This walk-through follows a nanobody, a small single-domain antibody of 117 residues, as it is altered step by step against one protein. The target is the N-terminal domain of a NifU-family protein from Alphaproteobacteria, a family that serves as a scaffold for assembling iron-sulfur clusters. Every structure and every verdict on binding below is computed, a prediction read from a modelled interface, and nothing here was measured. Residues are numbered sequentially along each chain as shown, not by an antibody numbering scheme.

Target sequence: MANELYQKQIIELARESRKRTRIDAPDTTIRFDNPLCGDRIDLDFLIEDGRISDIGFKVRGCALCEASSELLAQNANGYQLQELNTVGSKLSDYLVGKIENPDWEGFEVFEPVKSVPPRHECVLLPFNAIKKVI

Starting nanobody: QVQLVESGGGLVQAGGSLRLSCAASGITISDYDMAWYRQDPGKQRALVARIGSRGYTLYDDSVKGRFTISRDNAKNTVHLQMNSLKPEDTAVYYCNAYNKKTKDDYWGQGTQVTVSS

The two are predicted to dock like this:
């Protein structure tokens, strides 16, 4: 029952992610290709007064990668880029059970992924991309 | 009319403590990410600490372990407990409220913190 609701929400987020576009003249672009599974993400940011003001992206991966990228775009405005590394670390801690509640609205859709460790990398893709550069 | 009013700043000796308070009116802070920023003369405002609407906290490395941000949604207030103060903590401190959904962005007037040796 709860897992079916979360699966539907993941699929809906993934569909929303596919409507996102790249930013034509971004302040920062971050690219990551995962050579193990072929997942790829391009993240574009506009920055105003040291904080994210807009996000564009293109992701190639599973629905989990897509849903995670969409949640990044829905939540990251107002954050500094380096803060996203902390957000990613806390999401990783949530997935492995070190913390009970994720901080960003929407991350709870990944509750069913906690029991599927090989899929944690999919959820973390956009944050791992940011960590590699920032 | 939205207002963020900081208080609790002042002059303190190095090693001392201050507690900054930010009282919000015109908004319900439970919907907002709250933060403290500092500003040095001629520089951009820099994040000191953030507390998200659901309790996420982040601290600048220079204050981690010394400062604690907290929120009291019932009283519509945010606090910054500043312990083990150093002269380099001297700055004007600003309260910030940001709503990720509406992109509303509000700032207080600032409160001076001065740490003497």
């Amino acid at each position: 029952m709860a897992n079916e609701l979360y699966q539907k929400q993941i699929i809906e987020l993934a569909r929303e992610s596919r409507k996102r576009t790249r930013i034509d003249a971004p302040d920062t672009t971050i690219r990551f290709d995962n050579p193990l599974c072929g997942d790829r993400i391009d993240l574009d940011f506009l920055i105003e007064d040291g904080r994210i003001s807009d996000i564009g992206f293109k992701v190639r991966g599973c629905a989990l990668c897509e849903a995670s990228s969409e949640l990044l775009a829905q939540n990251a405005n107002g954050y500094q880029l380096q803060e996203l590394n902390t957000v990613g670390s806390k999401l990783s801690d949530y997935l492995v059970g070190k913390i009970e509640n994720p901080d960003w609205e929407g991350f709870e859709v990944f509750e069913p992924v906690k029991s599927v460790p090989p899929r944690h990398e999919c959820v973390l893709l956009p944050f791992n991309a940011i960590k590699k550069v920032i | 009319q939205v207002q963020l009013v900081e208080s609790g700043g002042g002059l303190v000796q190095a090693g001392g403590s201050l507690r900054l308070s930010c009282a919000a009116s015109g908004i319900t802070i439970s919907d907002y990410d709250m933060a403290w920023y500092r500003q040095d003369p001629g520089k951009q405002r820099a994040l000191v600490a953030r507390i998200g609407s659901r309790g996420y906290t982040l601290y600048d490395d220079s204050v981690k372990g010394r400062f604690t941000i907290s929120r009291d949604n019932a009283k519509n207030t945010v606090h910054l407990q500043m312990n083990s103060l150093k002269p380099e903590d001297t700055a004007v401190y600003y309260c910030n409220a940001y709503n990720k959904k509406t992109k509303d962005d509000y700032w207080g007037q600032g409160t001076q913190v001065t740490v003497s040796s």

The site on the target combines a short strand (Arg51 to Asp54), a loop running from Asn77 to Gln80, helical positions including Glu83, Thr86, Val87 and Lys90, and a second loop from Pro102 to Glu105, with Glu108 just beyond it. It is rich in charge: Glu83, Asp103, Glu105 and Glu108 are acidic, while Arg51 and Lys90 are basic. Tyr79 and Trp104 add aromatic surface. The starting nanobody met this site mainly with its second and third binding loops, CDR2 and CDR3. Its Arg50 and Arg54 formed salt bridges with the target's Glu83 and Glu108, and its Asp105 formed one with the target's Arg51.

The first round tested p.Asp104Ala, in CDR3. By the model's reckoning, this variant was a stronger binder than the starting design, and it became the current lead. Neither the old aspartate nor the new alanine made a steady contact with the target, so the contacts don't explain the gain. One possibility is that the site gains from losing a negative charge that had no partner there.

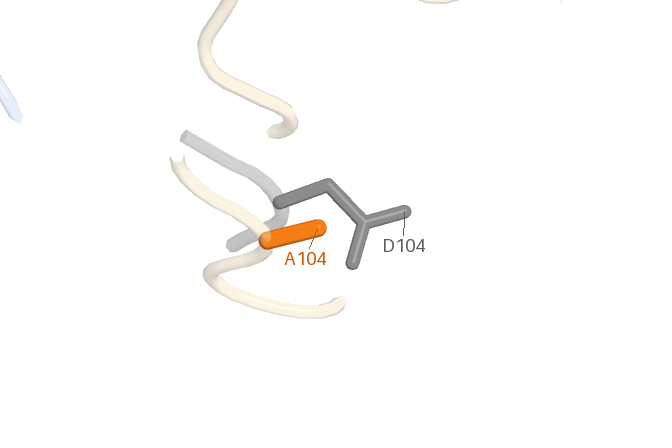
Close-up of p.Asp104Ala, with the old side chain in gray and the new one in orange; target residues would be blue, but none is close enough to be drawn. Dashes in these pictures mark polar contacts in a single prediction; the text counts only contacts that most of the models share.

The next round moved one position along CDR3, to p.Asp105Gln. The predicted effect on binding was strongly detrimental, and the current lead stayed as it was. The binder's Asp105 had formed a salt bridge with the target's Arg51. Glutamine is polar but uncharged, so it cannot replace that ionic pairing, which probably contributed to the loss. The model found no reliable placement for the variant, so its new contacts cannot be read.

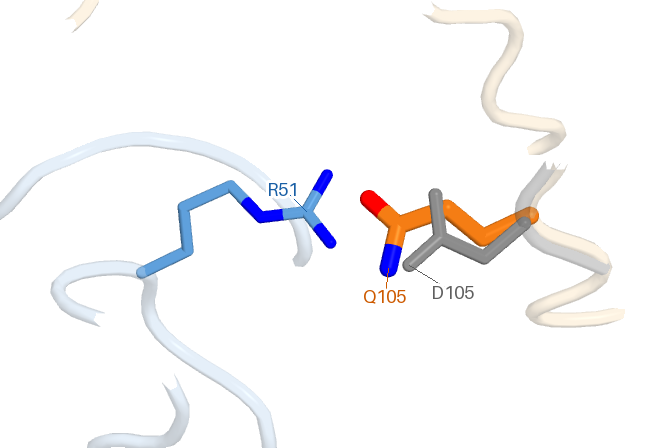
Close-up of p.Asp105Gln, with the variant laid onto the earlier design's pose and the target's Arg51 drawn.

Attention then turned to CDR2, with p.Arg50Tyr. Under this replacement, predicted affinity for the target fell sharply, and the lead was kept. The binder's Arg50 had paired its charge with the target's Glu83, packed against Tyr79 and Glu83, and hydrogen-bonded through its side chain to the backbone of Gly78. Tyrosine offers an aromatic ring but no positive charge for Glu83, a likely part of the problem. Here too the modelled placement was too uncertain to show what the new residue touched.

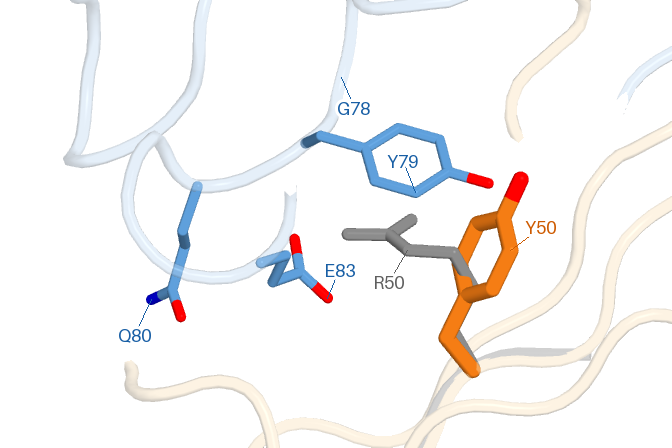
Close-up of p.Arg50Tyr, with the variant laid onto the earlier design's pose and the target's Gly78, Tyr79, Gln80 and Glu83 drawn.

A second replacement at the CDR3 aspartate followed, p.Asp105Asn. Computed for this variant: much weaker binding to the target, so the lead did not change. Asparagine is nearly the same size as aspartate but carries no charge. The loss therefore suggests that charge opposite the target's Arg51 matters here, and not merely a side chain of the right size. No trustworthy pose emerged to test that reading.

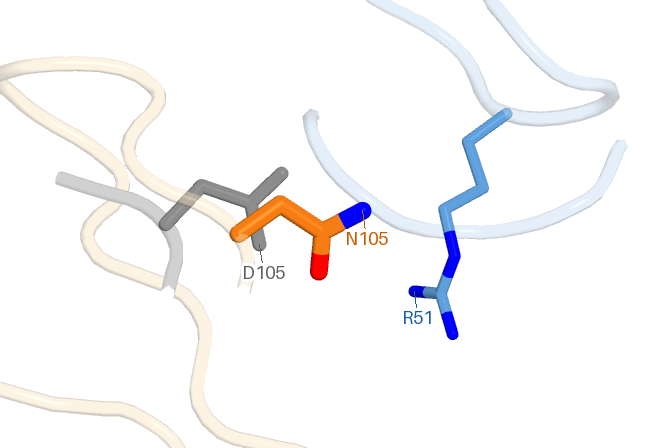
Close-up of p.Asp105Asn, with the target's Arg51 drawn.

The following round combined two CDR2 replacements, p.Ser53Thr and p.Thr57Asp. Here's what the pair did to this binder in the model: it raised predicted affinity by a large margin, and the double variant became the current lead. Residue 53 had no steady target contact before or after. Residue 57 kept the hydrogen bond from its backbone to the target's Lys90. Nearby, the binder's Arg54 gained a hydrogen bond to the backbone of Pro102, and its Tyr56 packed against Ile99. An acidic side chain near Lys90 may have helped, but the two replacements were not separated, so neither can claim the credit.

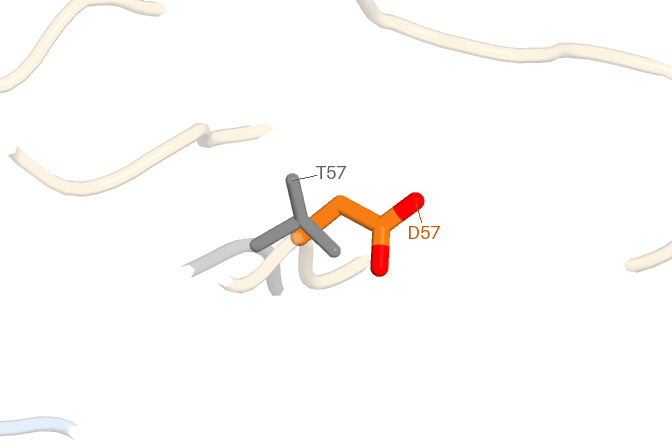
Close-up of p.Thr57Asp, with no target residue close enough to be drawn.

Next came p.Leu58Trp, at the end of the same stretch. By the model's reckoning, this variant was a stronger binder than the current lead, and it took over that role. Both leucine and tryptophan packed against the target's Glu83 and Thr86, so the partners were unchanged. The larger aromatic side chain probably covers more of that surface. Around it, the binder's Asp33 gained a hydrogen bond and packing with Tyr79, while Arg54 lost its bond to the Pro102 backbone and Tyr56 lost its contacts with Ile99 and Asn101.

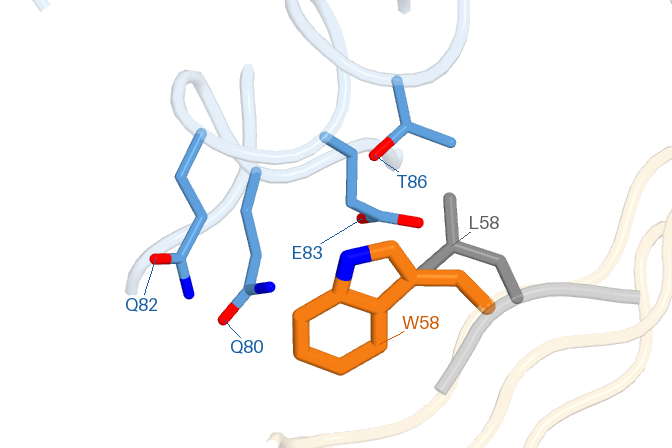
Close-up of p.Leu58Trp, with the target's Gln80, Gln82, Glu83 and Thr86 drawn.

The next round paired p.Arg54Leu with p.Asp57Thr, which restored the original residue at 57. The predicted effect on binding was neutral, and the current lead was retained. Leucine gave up the salt bridge between Arg54 and the target's Glu108, but packed against Asp103, Trp104 and Glu105. Threonine gave up a salt bridge between Asp57 and Lys90, while the backbone hydrogen bond to Lys90 remained. Greasy packing against Trp104 may have offset some of the lost charge pairing, though the joint result cannot show how each change fared alone.

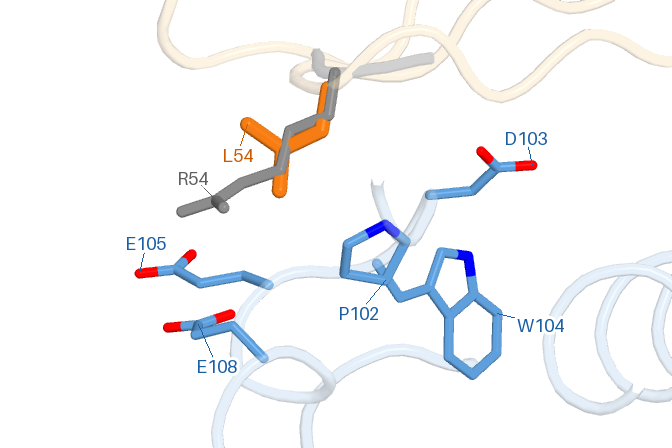
Close-up of p.Arg54Leu, with the target's Pro102, Asp103, Trp104, Glu105 and Glu108 drawn.

A larger aromatic was then tried in CDR2, p.Tyr56Trp. Under this replacement, predicted affinity for the target went down, and the lead stood. The binder's Tyr56 had packed against Tyr79, Glu83, Val87 and Asp103, with a hydrogen bond to Glu83. Tryptophan instead packed against Lys90, Ile99, Asn101, Pro102 and Asp103. Its greater bulk may not fit the original pocket, and the binder also lost Asp33's packing on Tyr79 and Asp57's salt bridge with Lys90.

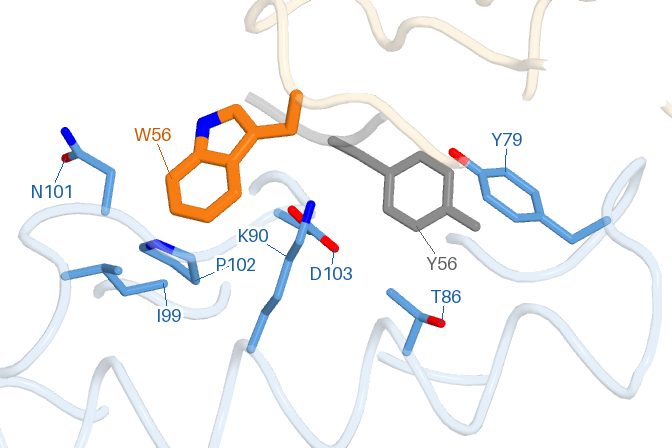
Close-up of p.Tyr56Trp, with the target's Tyr79, Thr86, Lys90, Ile99, Asn101, Pro102 and Asp103 drawn.

Back in CDR3, the replacement was p.Tyr98Met. Computed for this variant: essentially unaltered binding to the target, so it was not carried forward. Tyrosine had packed against the target's Asn77 and Gly78; methionine packed against Gly78 and Tyr79. Both side chains can offer nonpolar surface, which may be why the exchange was tolerated. The binder's Lys100 gained packing on Tyr79, while Lys103 lost a hydrogen bond to the backbone of Ser53.

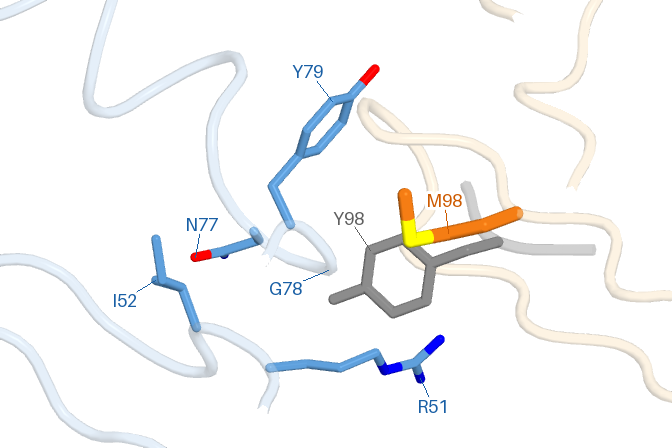
Close-up of p.Tyr98Met, with the target's Arg51, Ile52, Asn77, Gly78 and Tyr79 drawn.

Both CDR2 arginines changed in the next round, p.Arg50Trp with p.Arg54Asn. Here's what the pair did to this binder in the model: it lowered predicted affinity severely, leaving the lead in place. The nanobody settled in a different pose. Trp50 packed against the target's Arg51 and Gln80 and hydrogen-bonded to the backbone of Asp49, while Asn54 hydrogen-bonded to Thr86. The salt bridges to Glu83 and Glu108 were both gone. Losing two positive charges beside an acidic surface is a plausible cause, but this round alone does not divide the blame.

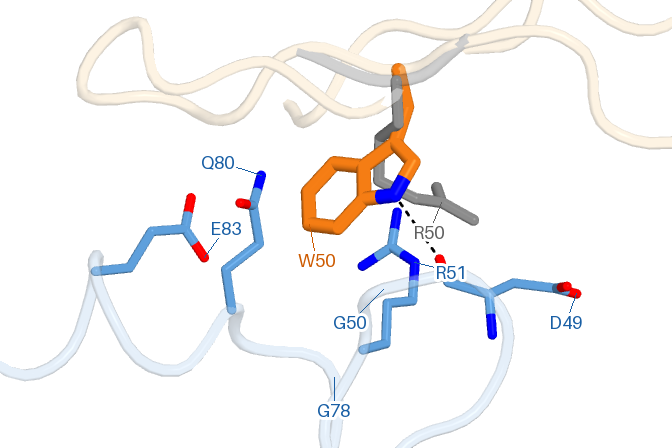
Close-up of p.Arg50Trp, with the old binder laid onto the new pose and the target's Asp49, Gly50, Arg51, Gly78, Gln80 and Glu83 drawn.

Two neighboring aromatics were then replaced together, p.Tyr56Val and p.Trp58Met. By the model's reckoning, this variant was a weaker binder than the current lead, which was kept. Val56 packed only against Lys90 and Asp103, losing Tyr79, Glu83 and Val87. Met58 still packed against Glu83 and Thr86 and added Val87. The binder's Asp33 lost its contacts with Tyr79, and Asp57 lost its salt bridge with Lys90. Less aromatic surface probably contributed, but the share owed to each position is unknown.

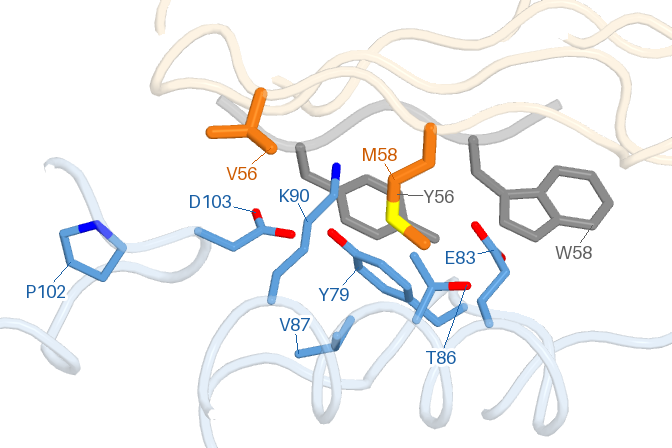
Close-up of p.Tyr56Val and p.Trp58Met, with the target's Tyr79, Glu83, Thr86, Val87, Lys90, Pro102 and Asp103 drawn.

The next pair was p.Tyr56Asp with p.Asp105Glu. The predicted effect on binding was strongly detrimental, and the lead remained. Asp56 sat close to the target's Asp103, placing two negative charges together, and lost the contacts with Tyr79, Glu83 and Val87. Glu105 kept the salt bridge with Arg51. The repulsion at position 56 is therefore a reasonable suspect, though the longer acid at 105 was never tested apart from it.

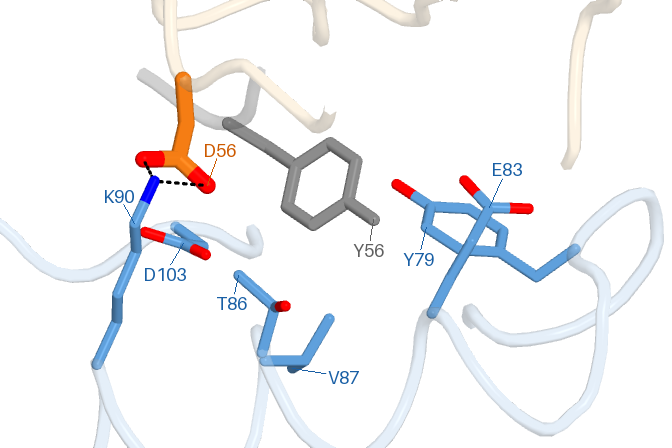
Close-up of p.Tyr56Asp, with the target's Tyr79, Glu83, Thr86, Val87, Lys90 and Asp103 drawn.

A single replacement, p.Arg54Asn, was examined next. Under it, predicted affinity for the target held roughly steady, so the lead was unchanged. Arginine's salt bridge with Glu108 disappeared. Asparagine packed against Trp104 and Glu105 and hydrogen-bonded through its side chain to the backbone of Pro102. These polar contacts may make up for the lost charge pairing. The result also shifts suspicion for the earlier double arginine failure toward position 50.

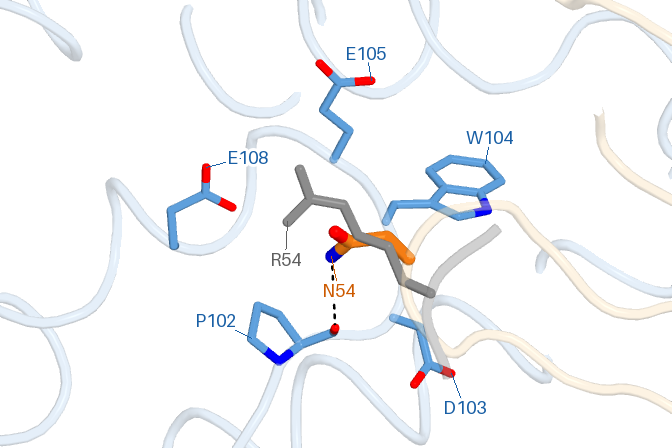
Close-up of p.Arg54Asn, with the target's Pro102, Asp103, Trp104, Glu105 and Glu108 drawn.

Then came p.Arg50Asn together with p.Tyr98Leu. Computed for this pair: far weaker binding to the target, and the lead was not replaced. Asparagine at 50 has no charge to pair with the target's Glu83, a likely contributor. Leucine at 98 replaced the tyrosine that packed on Asn77 and Gly78. With no dependable pose for the variant, its new contacts are unknown, and the two effects stay entangled.

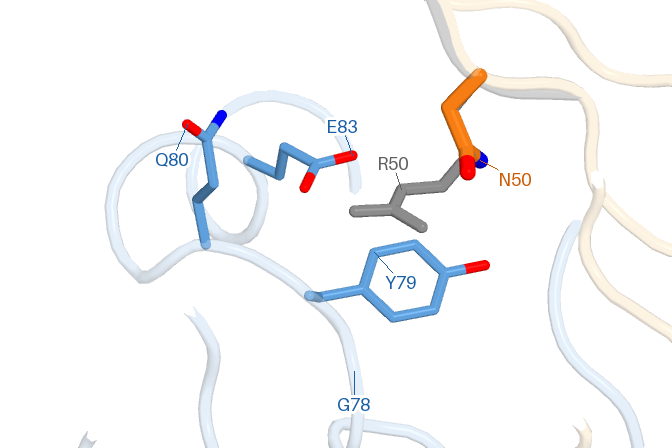
Close-up of p.Arg50Asn, with the variant laid onto the earlier design's pose and the target's Gly78, Tyr79, Gln80 and Glu83 drawn.

Two CDR3 replacements followed, p.Lys103Trp and p.Asp105Tyr. Here's what they did to this binder in the model: they lowered predicted affinity severely, and the lead held its place. Tyr105 packed against and hydrogen-bonded to the target's Arg51, but without aspartate's opposing charge. Trp103 made only a marginal contact with Asn77, where Lys103 had hydrogen-bonded to the backbone of Ser53. The whole pose shifted, and Tyr56 lost contacts with Tyr79 and Glu83. The missing negative charge probably mattered, but the round cannot isolate it.

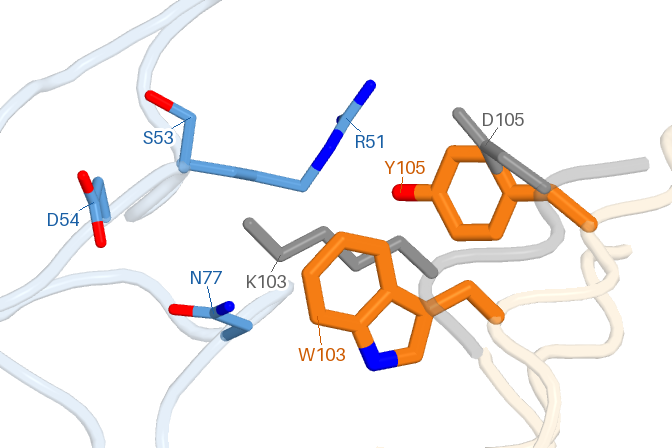
Close-up of p.Asp105Tyr and p.Lys103Trp, with the target's Arg51, Ser53, Asp54 and Asn77 drawn.

Position 54 was revisited with p.Arg54His. By the model's reckoning, this variant was about as good a binder as the current lead, so it was not adopted. Histidine packed against the target's Asp103, Trp104, Glu105 and Glu108 and hydrogen-bonded to Glu108, replacing the salt bridge. Elsewhere, Tyr56 gained a backbone-to-backbone hydrogen bond with Asp103, while Asp33 lost its contacts with Tyr79. Histidine's polar, aromatic ring may suit this mixed surface well enough to offset the loss of arginine.

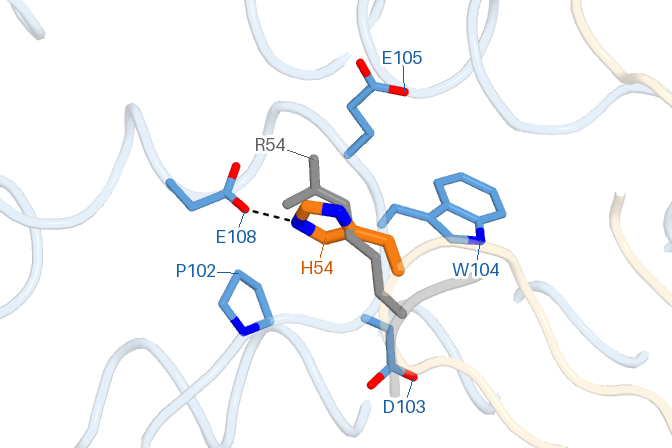
Close-up of p.Arg54His, with the target's Pro102, Asp103, Trp104, Glu105 and Glu108 drawn.

The next replacement, p.Tyr56Phe, removed only a hydroxyl group. Its predicted effect on binding was neutral, and the lead stayed. Phenylalanine kept the packing on the target's Tyr79, Val87 and Asp103 and added Thr86, but lost the hydrogen bond to Glu83. This suggests that the aromatic ring matters more here than that hydrogen bond.

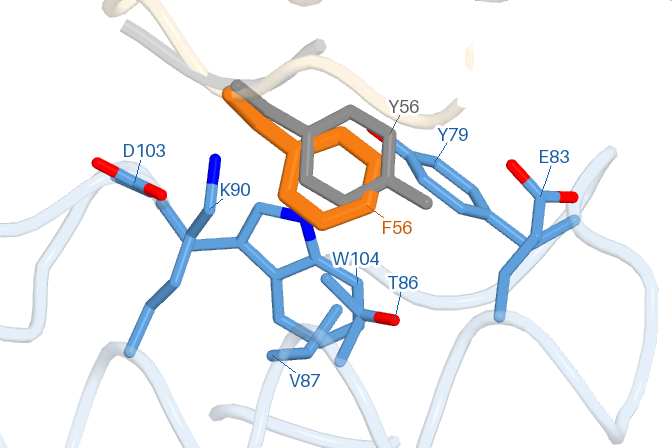
Close-up of p.Tyr56Phe, with the target's Tyr79, Glu83, Thr86, Val87, Lys90, Asp103 and Trp104 drawn.

The same hydroxyl was removed in CDR3 with p.Tyr98Phe. Under this replacement, predicted affinity for the target held about steady, and the lead was kept. Both side chains packed against the target's Asn77 and Gly78. The hydroxyl appears to add little, consistent with packing being the main role of this position.

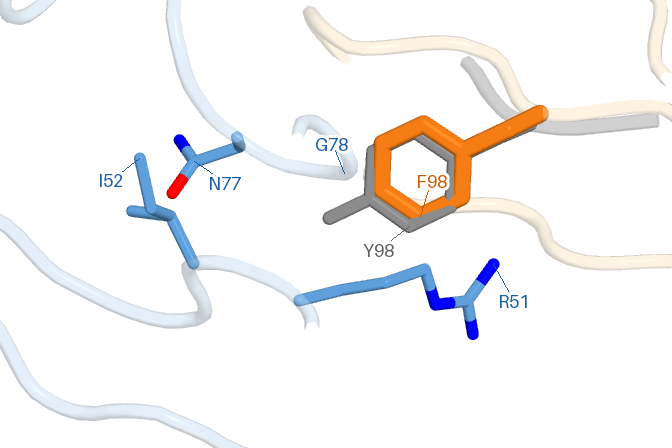
Close-up of p.Tyr98Phe, with the target's Arg51, Ile52, Asn77 and Gly78 drawn.

The best design overall was therefore the lead established by p.Leu58Trp, which also carries p.Asp104Ala, p.Ser53Thr and p.Thr57Asp. Its predicted binding was far stronger than that of the starting nanobody, and its modelled interface was confident.

Final nanobody: QVQLVESGGGLVQAGGSLRLSCAASGITISDYDMAWYRQDPGKQRALVARIGTRGYDWYDDSVKGRFTISRDNAKNTVHLQMNSLKPEDTAVYYCNAYNKKTKADYWGQGTQVTVSS

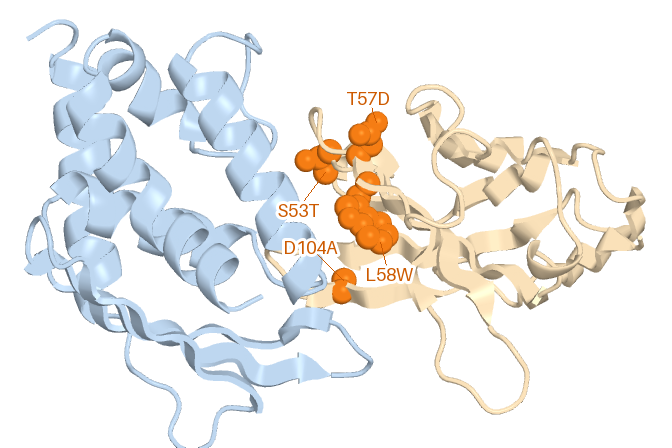
The whole final complex, with the target in pale blue, the binder in pale orange, and the side chains that differ from the start shown as orange spheres.

Taken together, the predictions favor a binder that answers this target's charges at two points. At position 50, they favor arginine, facing the target's Glu83 and the Gly78-Tyr79 loop; every replacement there fared far worse, although only tyrosine was tried alone. At position 105, they favor aspartate opposite Arg51. Neutral asparagine and glutamine each failed alone, while glutamate kept the salt bridge but remains unresolved because it was tested with another change.

Between these anchors, position 56 favors a tyrosine or phenylalanine ring against Tyr79 and Val87. Tryptophan was worse, and valine and aspartate appeared only in weaker pairs; an acid near Asp103 is best avoided. Position 58 favors tryptophan over leucine against Glu83 and Thr86, with methionine untested by itself. Position 98 needs packing against the Asn77-Gly78 loop, which tyrosine, phenylalanine and methionine all supplied; leucine's effect is unclear.

Position 54 is forgiving: asparagine and histidine matched arginine, so its salt bridge to Glu108 seems dispensable. Aspartate at 57 can pair with Lys90, but its value is unproven, since it arrived alongside threonine at 53 and its removal with another change cost nothing. At 104, alanine is favored over an aspartate that has no partner. The broad lesson is to keep the charges that face Glu83 and Arg51, fill the surface between them with well-sized aromatics, and avoid placing negative charge beside the target's acids.